How do you cover a greasy patch of protein when acidic side chains sit right beside it? Hydrocarbon gains from being buried, while a carboxylate pays for giving up its water. That was the problem posed by a largely helical site on an XRE family transcriptional regulator from Sphingomonadales.

The target sequence was: MSGSRTITRDDDRLDNVHPGSILREDFLIGGEIPVEEVVEGAGIASERIEAILAEQAPVDANIDLRLARYFGISEGFFLGLQIDFDLEEERRAHGDELARIVTRAA

The binder, a nanobody, started as: QVQLVETGGGLVQPGGSLKLSCAASGSNFRLLNSGWYRQAPGKQRELVATMSIIGKTKSEDSVKGRFTISRDNAKNTVYLQMNSLKPEDTAVYYCNADIYEGRIVDYWGQGTQVTVSS

Co-folded model of the target and the binder:
Amino acid sequence: MSGSRTITRDDDRLDNVHPGSILREDFLIGGEIPVEEVVEGAGIASERIEAILAEQAPVDANIDLRLARYFGISEGFFLGLQIDFDLEEERRAHGDELARIVTRAA
Amino acid sequence: QVQLVETGGGLVQPGGSLKLSCAASGSNFRLLNSGWYRQAPGKQRELVATMSIIGKTKSEDSVKGRFTISRDNAKNTVYLQMNSLKPEDTAVYYCNADIYEGRIVDYWGQGTQVTVSS
Repeated sequence: MSGSRTITRDDDRLDNVHPGSILREDFLIGGEIPVEEVVEGAGIASERIEAILAEQAPVDANIDLRLARYFGISEGFFLGLQIDFDLEEERRAHGDELARIVTRAA
Repeated sequence: QVQLVETGGGLVQPGGSLKLSCAASGSNFRLLNSGWYRQAPGKQRELVATMSIIGKTKSEDSVKGRFTISRDNAKNTVYLQMNSLKPEDTAVYYCNADIYEGRIVDYWGQGTQVTVSS
């Protein structure tokens, strides 16, 4: 097929991407890993990991480092997702206010 | 903006082998789920194999035991090792990936032709 780029999700909504969705969909579901393994293997309390998976709590540095060690991924992977999420939430909530700030002349 | 480019296709005899590569290039992106699809002339595109970010693989029954998907995270490259090739494997093979770049976007490569014939 000639190279067409498309978004394949039927719901083409522009929802912000919380780190918990990546952890849930791409690590746990996609990797077929039960959450209990992460609790035990990464030493993350069940209520903490569940809140992140439900997109109700942020990933902090402690969680990032534990997940990086457990999954063998780069430190900062999940923190980077959290940064992107927080910035986009702020843009959505305060975009007009931010747009009025004038860049300092060099 | 990410681009997926497949290489490694070609003409091979039945029983032969090929290894396809799909290199993802761009800045500030992360490969999530990735996979290979194929489309034979006059047929619908069909899934061949997928791999999760942590390396969990799945393959279609018709290629199990013959095709192996793998990836090299340092190179952002996904591979398809194809062994014991049959004429019915003749198709254009496409790389597909869900990529995080601030949003999750599904990307497709342009495809590489695999032809299995004597």

Numbering runs sequentially along each chain and follows no antibody scheme. Every structure and binding outcome here came from computation, and none was measured.

The first design made K56->V in CDR2, where the lysine lay against target G31 and formed a salt bridge with target E32. The prediction was no real change in binding. Valine kept only the G31 contact, which suggested that the salt bridge was worth little on balance. The starting design stayed.

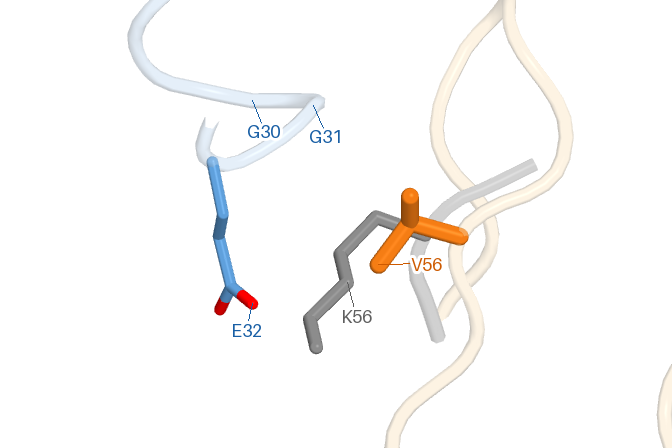
K56->V near target G30, G31 and E32, with the old side chain gray, the new one orange and target residues blue. Dashes in these pictures mark polar contacts in a single prediction; a bond that most other predictions lack is treated as absent in the text.

Next came I104->E in CDR3, replacing an isoleucine that touched target R9, V17 and I22. What this did to predicted binding was reduce it sharply. Glutamate held on to I22 alone and sat close to target D26. Lost hydrophobic contact and repulsion between the acids probably both contributed.

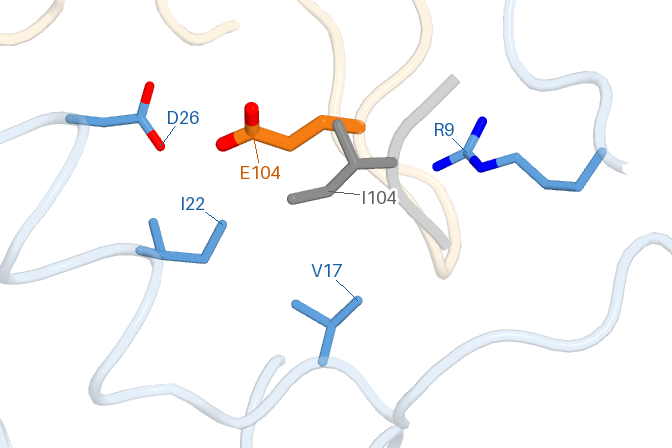
I104->E with target R9, V17, I22 and D26.

D106->T changed a CDR3 aspartate that only grazed target I7 and T8. With this mutation, modelled affinity fell steeply. The variant could not be placed on the target with confidence, and such faint original contacts did not explain the loss.

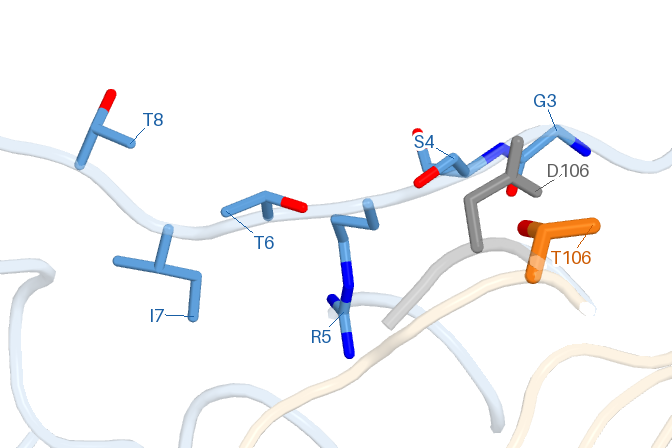
D106->T beside the target stretch from G3 to T8.

Back in CDR2, I53->Y replaced a side chain nestled against target D26, F27 and F77. It seemed to hurt predicted binding badly. No reliable pose emerged, though one plausible reading was that a long, hydroxyl-tipped ring could not fit where isoleucine had.

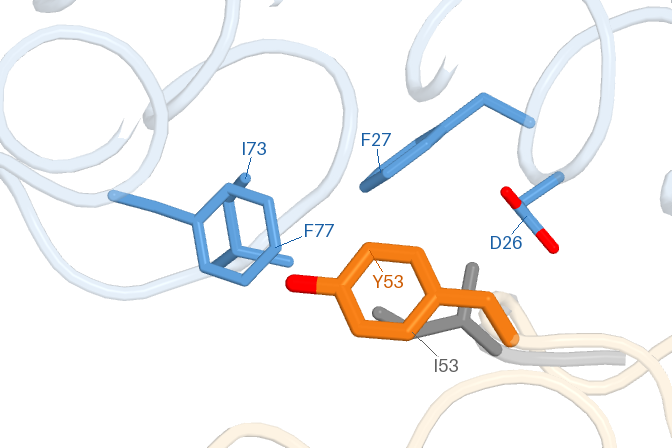
I53->Y, laid onto the earlier design's pose, with target D26, F27, I73 and F77.

K56->F returned to the lysine that touched target G31 and paired with E32. The result was a better predicted binder. Phenylalanine gave up the salt bridge but lay against both residues, whereas valine had reached only G31. A flat ring may have suited the backbone that glycine leaves exposed, along with the glutamate's carbon chain. This became the best design so far.

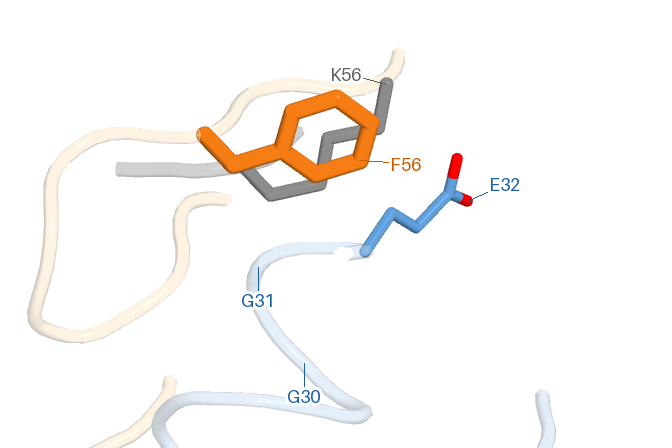
K56->F with target G30, G31 and E32.

On that background, I104->F altered the CDR3 isoleucine, now in contact with target V17 and I22. Its effect on computed binding was a large reduction. There was no trustworthy pose to inspect. Since glutamate had also fared poorly, I would infer that size and shape mattered here as well as greasiness.

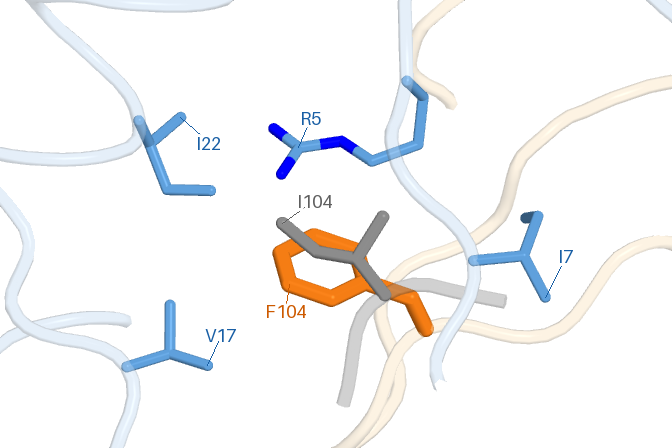
I104->F with target R5, I7, V17 and I22.

S52->T/V105->E changed a CDR2 serine resting on target G30 and a CDR3 valine that brushed target I7. Where both were made, predicted affinity dropped a long way. Threonine still met G30, glutamate found no stable partner, and binder I53 lost contact with target D26. Either the added branch or the new charge could have been responsible.

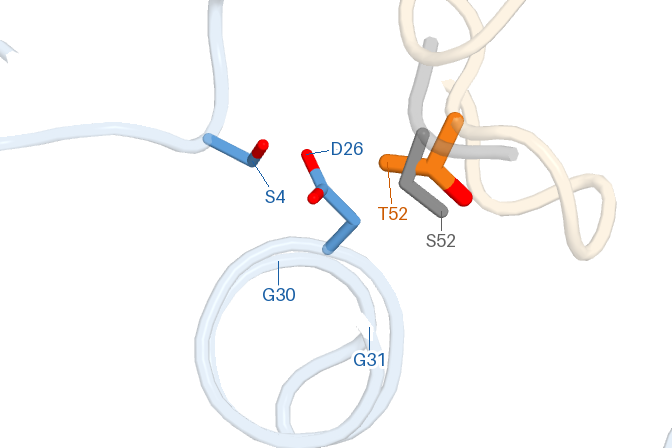
S52->T with target S4, D26, G30 and G31.

S52->A/D98->R took the same serine on target G30, together with a CDR3 aspartate that had no lasting target contact. The pair seemed to help modelled binding. Alanine stayed on G30, and arginine formed a salt bridge with target D26. The pose shifted, bringing binder N33 onto D26 and binder Y100 onto target I22. Reversing a charge near an acid was an appealing explanation, but neither mutation was tested alone. Both were carried forward.

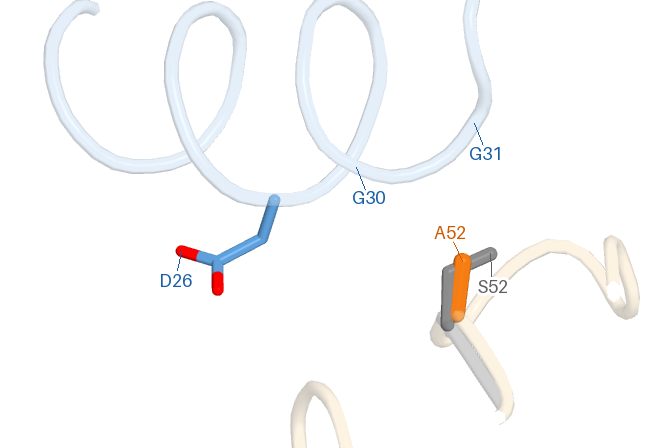
S52->A with target D26, G30 and G31.

Then came A52->L/F56->A, at the CDR2 residues covering target G30 and target G31 and E32, respectively. The prediction was a worse binder. Leucine only skimmed G30 and G31, alanine made no steady contact, and binder L32 and N33 left target D26. Crowding at 52, loss of the ring at 56, or both may have loosened the fit.

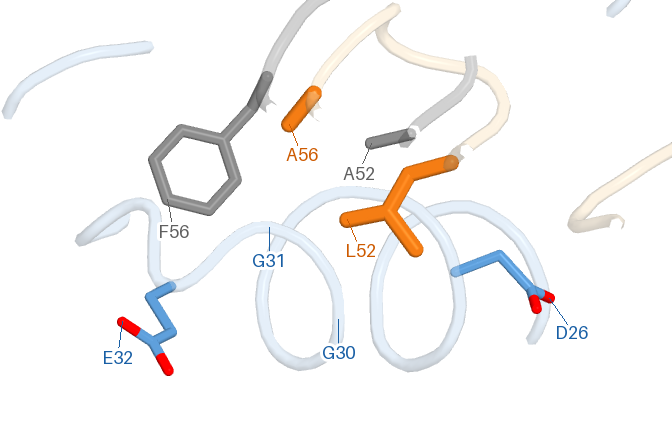
A52->L/F56->A with target D26, G30, G31 and E32.

N33->V/Y100->W changed a CDR1 asparagine on target D26 and a CDR3 tyrosine that touched target V17, I22 and L81 and hydrogen-bonded to D84. Relative to the best design so far, it greatly reduced predicted binding. Tryptophan kept the hydrogen bond but lost I22, while valine scarcely reached D26. The pose moved and binder I53 also lost D26, perhaps because one or both replacements fitted awkwardly.

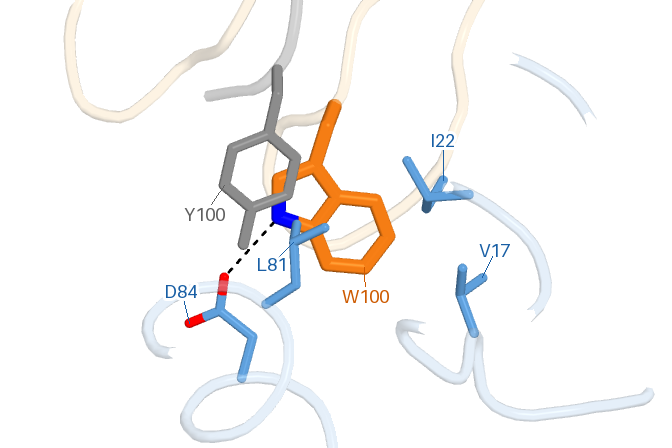
Y100->W with target V17, I22, L81 and D84.

R30->W/N33->I lay wholly in CDR1. The arginine touched target F77 and L81 and hydrogen-bonded to the F77 backbone, and the asparagine touched target D26. With these mutations, expected affinity was roughly preserved. Tryptophan rested on F77 alone, isoleucine brushed target E25, D26 and G30, and binder I53 lost D26. The hydrogen bond appeared dispensable, although opposing effects might have cancelled. Neither mutation was kept.

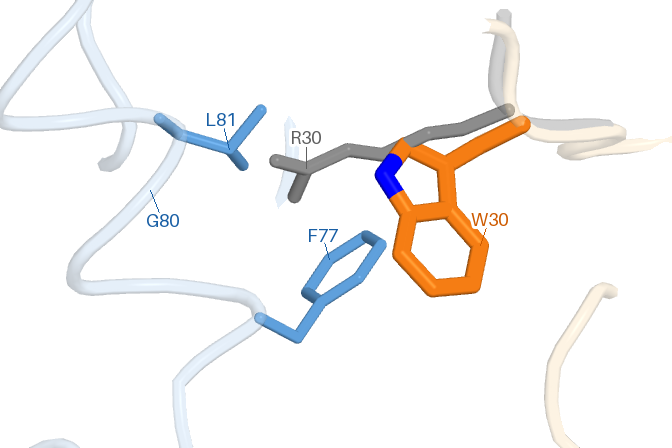
R30->W with target F77, G80 and L81.

R30->I/N33->G revisited that arginine on target F77 and L81 and that asparagine on target D26. This combination seemed to help predicted binding. Isoleucine touched only F77 and glycine had no persistent contact, so the contacts did not explain the gain. Glycine might have relaxed the loop, but the two effects were not separated. This became the best design so far.

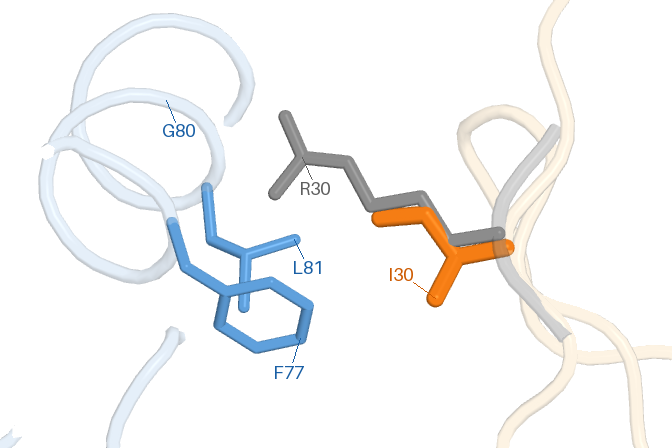
R30->I with target F77, G80 and L81.

From there, I30->F/F56->M replaced the isoleucine on target F77 and the ring on target G31 and E32. Out came a worse binder, by prediction. The new phenylalanine added target L81 and methionine retained both neighbours, so touching more residues was no guarantee. Perhaps a flexible chain substituted poorly for the ring at 56, or the bulk at 30 carried a cost.

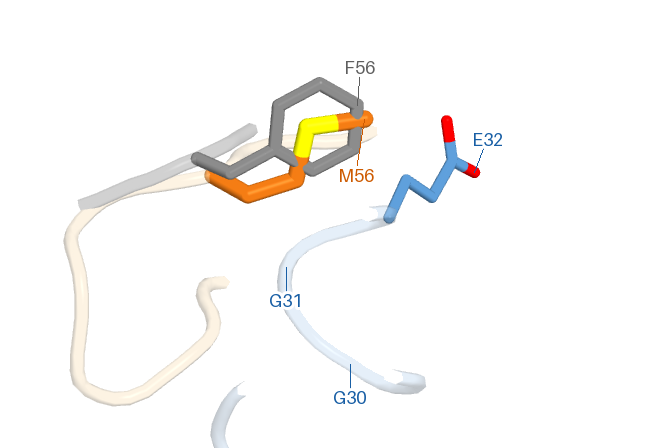
F56->M with target G30, G31 and E32.

F56->L/I104->Q changed the same ring over target G31 and E32, plus the CDR3 isoleucine, here touching target V17. What the pair did to computed binding was cut it severely. Leucine kept both contacts and glutamine reached V17 and I22, but binder I54 lost target F71 and binder Y100 lost target I22. A polar amide on hydrocarbon was a likely liability, consistent with the earlier sensitivity at 104, though leucine may have shared the blame.

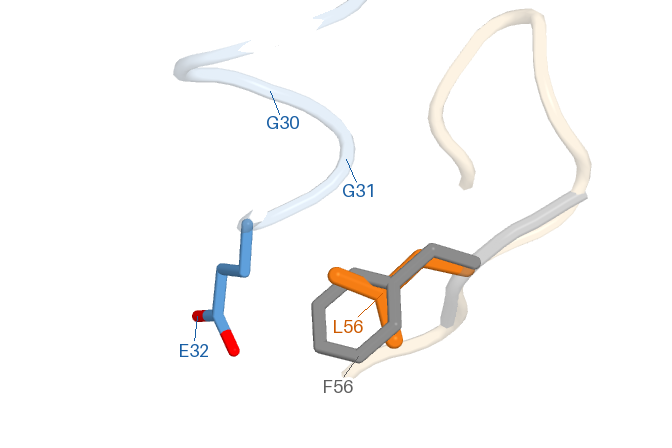
F56->L with target G30, G31 and E32.

Y100->G/G102->D, both in CDR3, replaced the tyrosine that engaged target V17, I22, L81 and D84 and a glycine that just reached V17. With both made, predicted affinity plunged. Neither new residue held a contact, and the pose shifted. The missing ring was a natural suspect, but the added acid confounded the comparison.

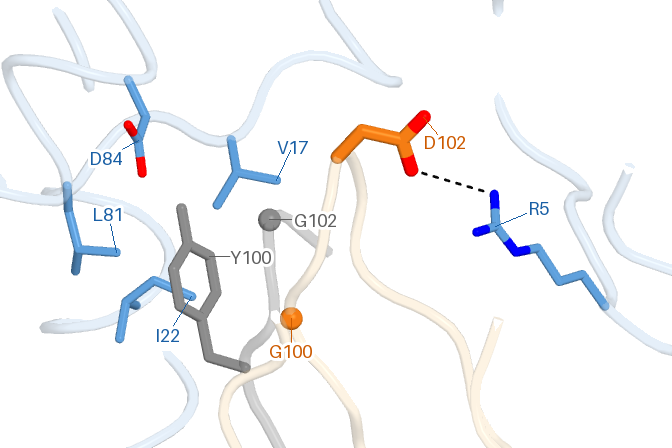
Y100->G/G102->D with target R5, V17, I22, L81 and D84.

Y100->G was also made alone, at that same tyrosine with its hydrophobic contacts and its hydrogen bond to target D84. It seemed to hurt modelled binding greatly. Again glycine held nothing and the pose moved. Removing the tyrosine was therefore enough for a large predicted loss, probably because it anchored CDR3.

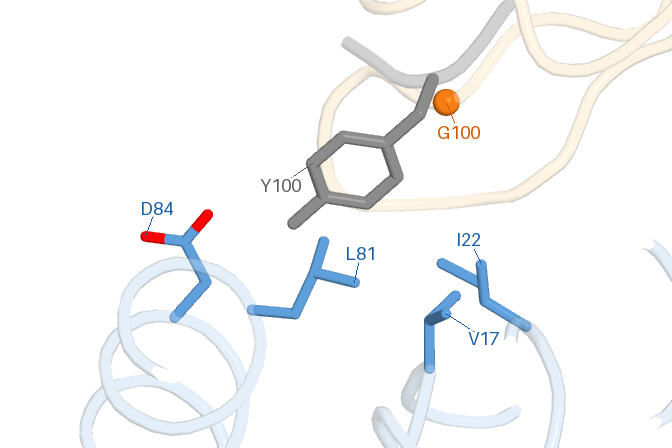
Y100->G with target V17, I22, L81 and D84.

The best design overall carried R30->I/N33->G/S52->A/K56->F/D98->R. It was predicted to bind far better than the start, with a confidently modelled interface.

Its sequence was: QVQLVETGGGLVQPGGSLKLSCAASGSNFILLGSGWYRQAPGKQRELVATMAIIGFTKSEDSVKGRFTISRDNAKNTVYLQMNSLKPEDTAVYYCNARIYEGRIVDYWGQGTQVTVSS

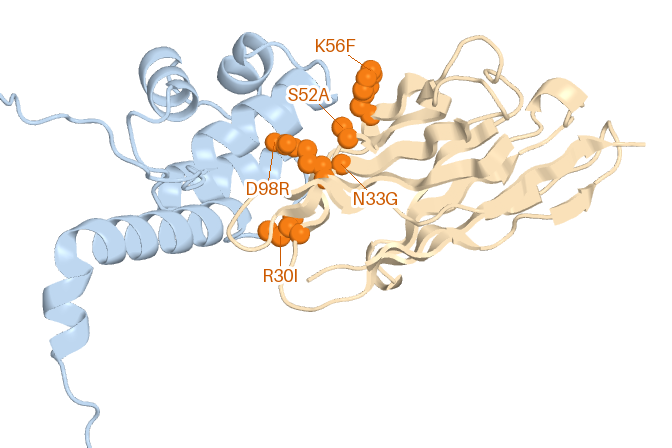
The whole final complex, with the target pale blue, the binder pale orange and side chains that differ from the start as orange spheres.

So what did this target want? The predictions favored branched hydrocarbon on its greasy surface, with binder I53 against target F27 and F77 and binder I104 against target V17. They favored tyrosine at binder 100, covering target V17, I22 and L81 while hydrogen-bonding to D84. Binder L32 and I54 added hydrophobic contact and binder K58 paired with target E32, though those positions were never varied.

Along the acidic edge, the predictions favored phenylalanine at binder 56 over target G31 and E32. They also favored a small alanine at 52 together with an arginine at 98 facing target D26, and isoleucine at 30 together with glycine at 33, each supported only as a pair. They argued against tyrosine at binder 53, an acid or an aromatic ring at 104, stripping the side chain from 100 and, for reasons the contacts left open, threonine in place of binder D106.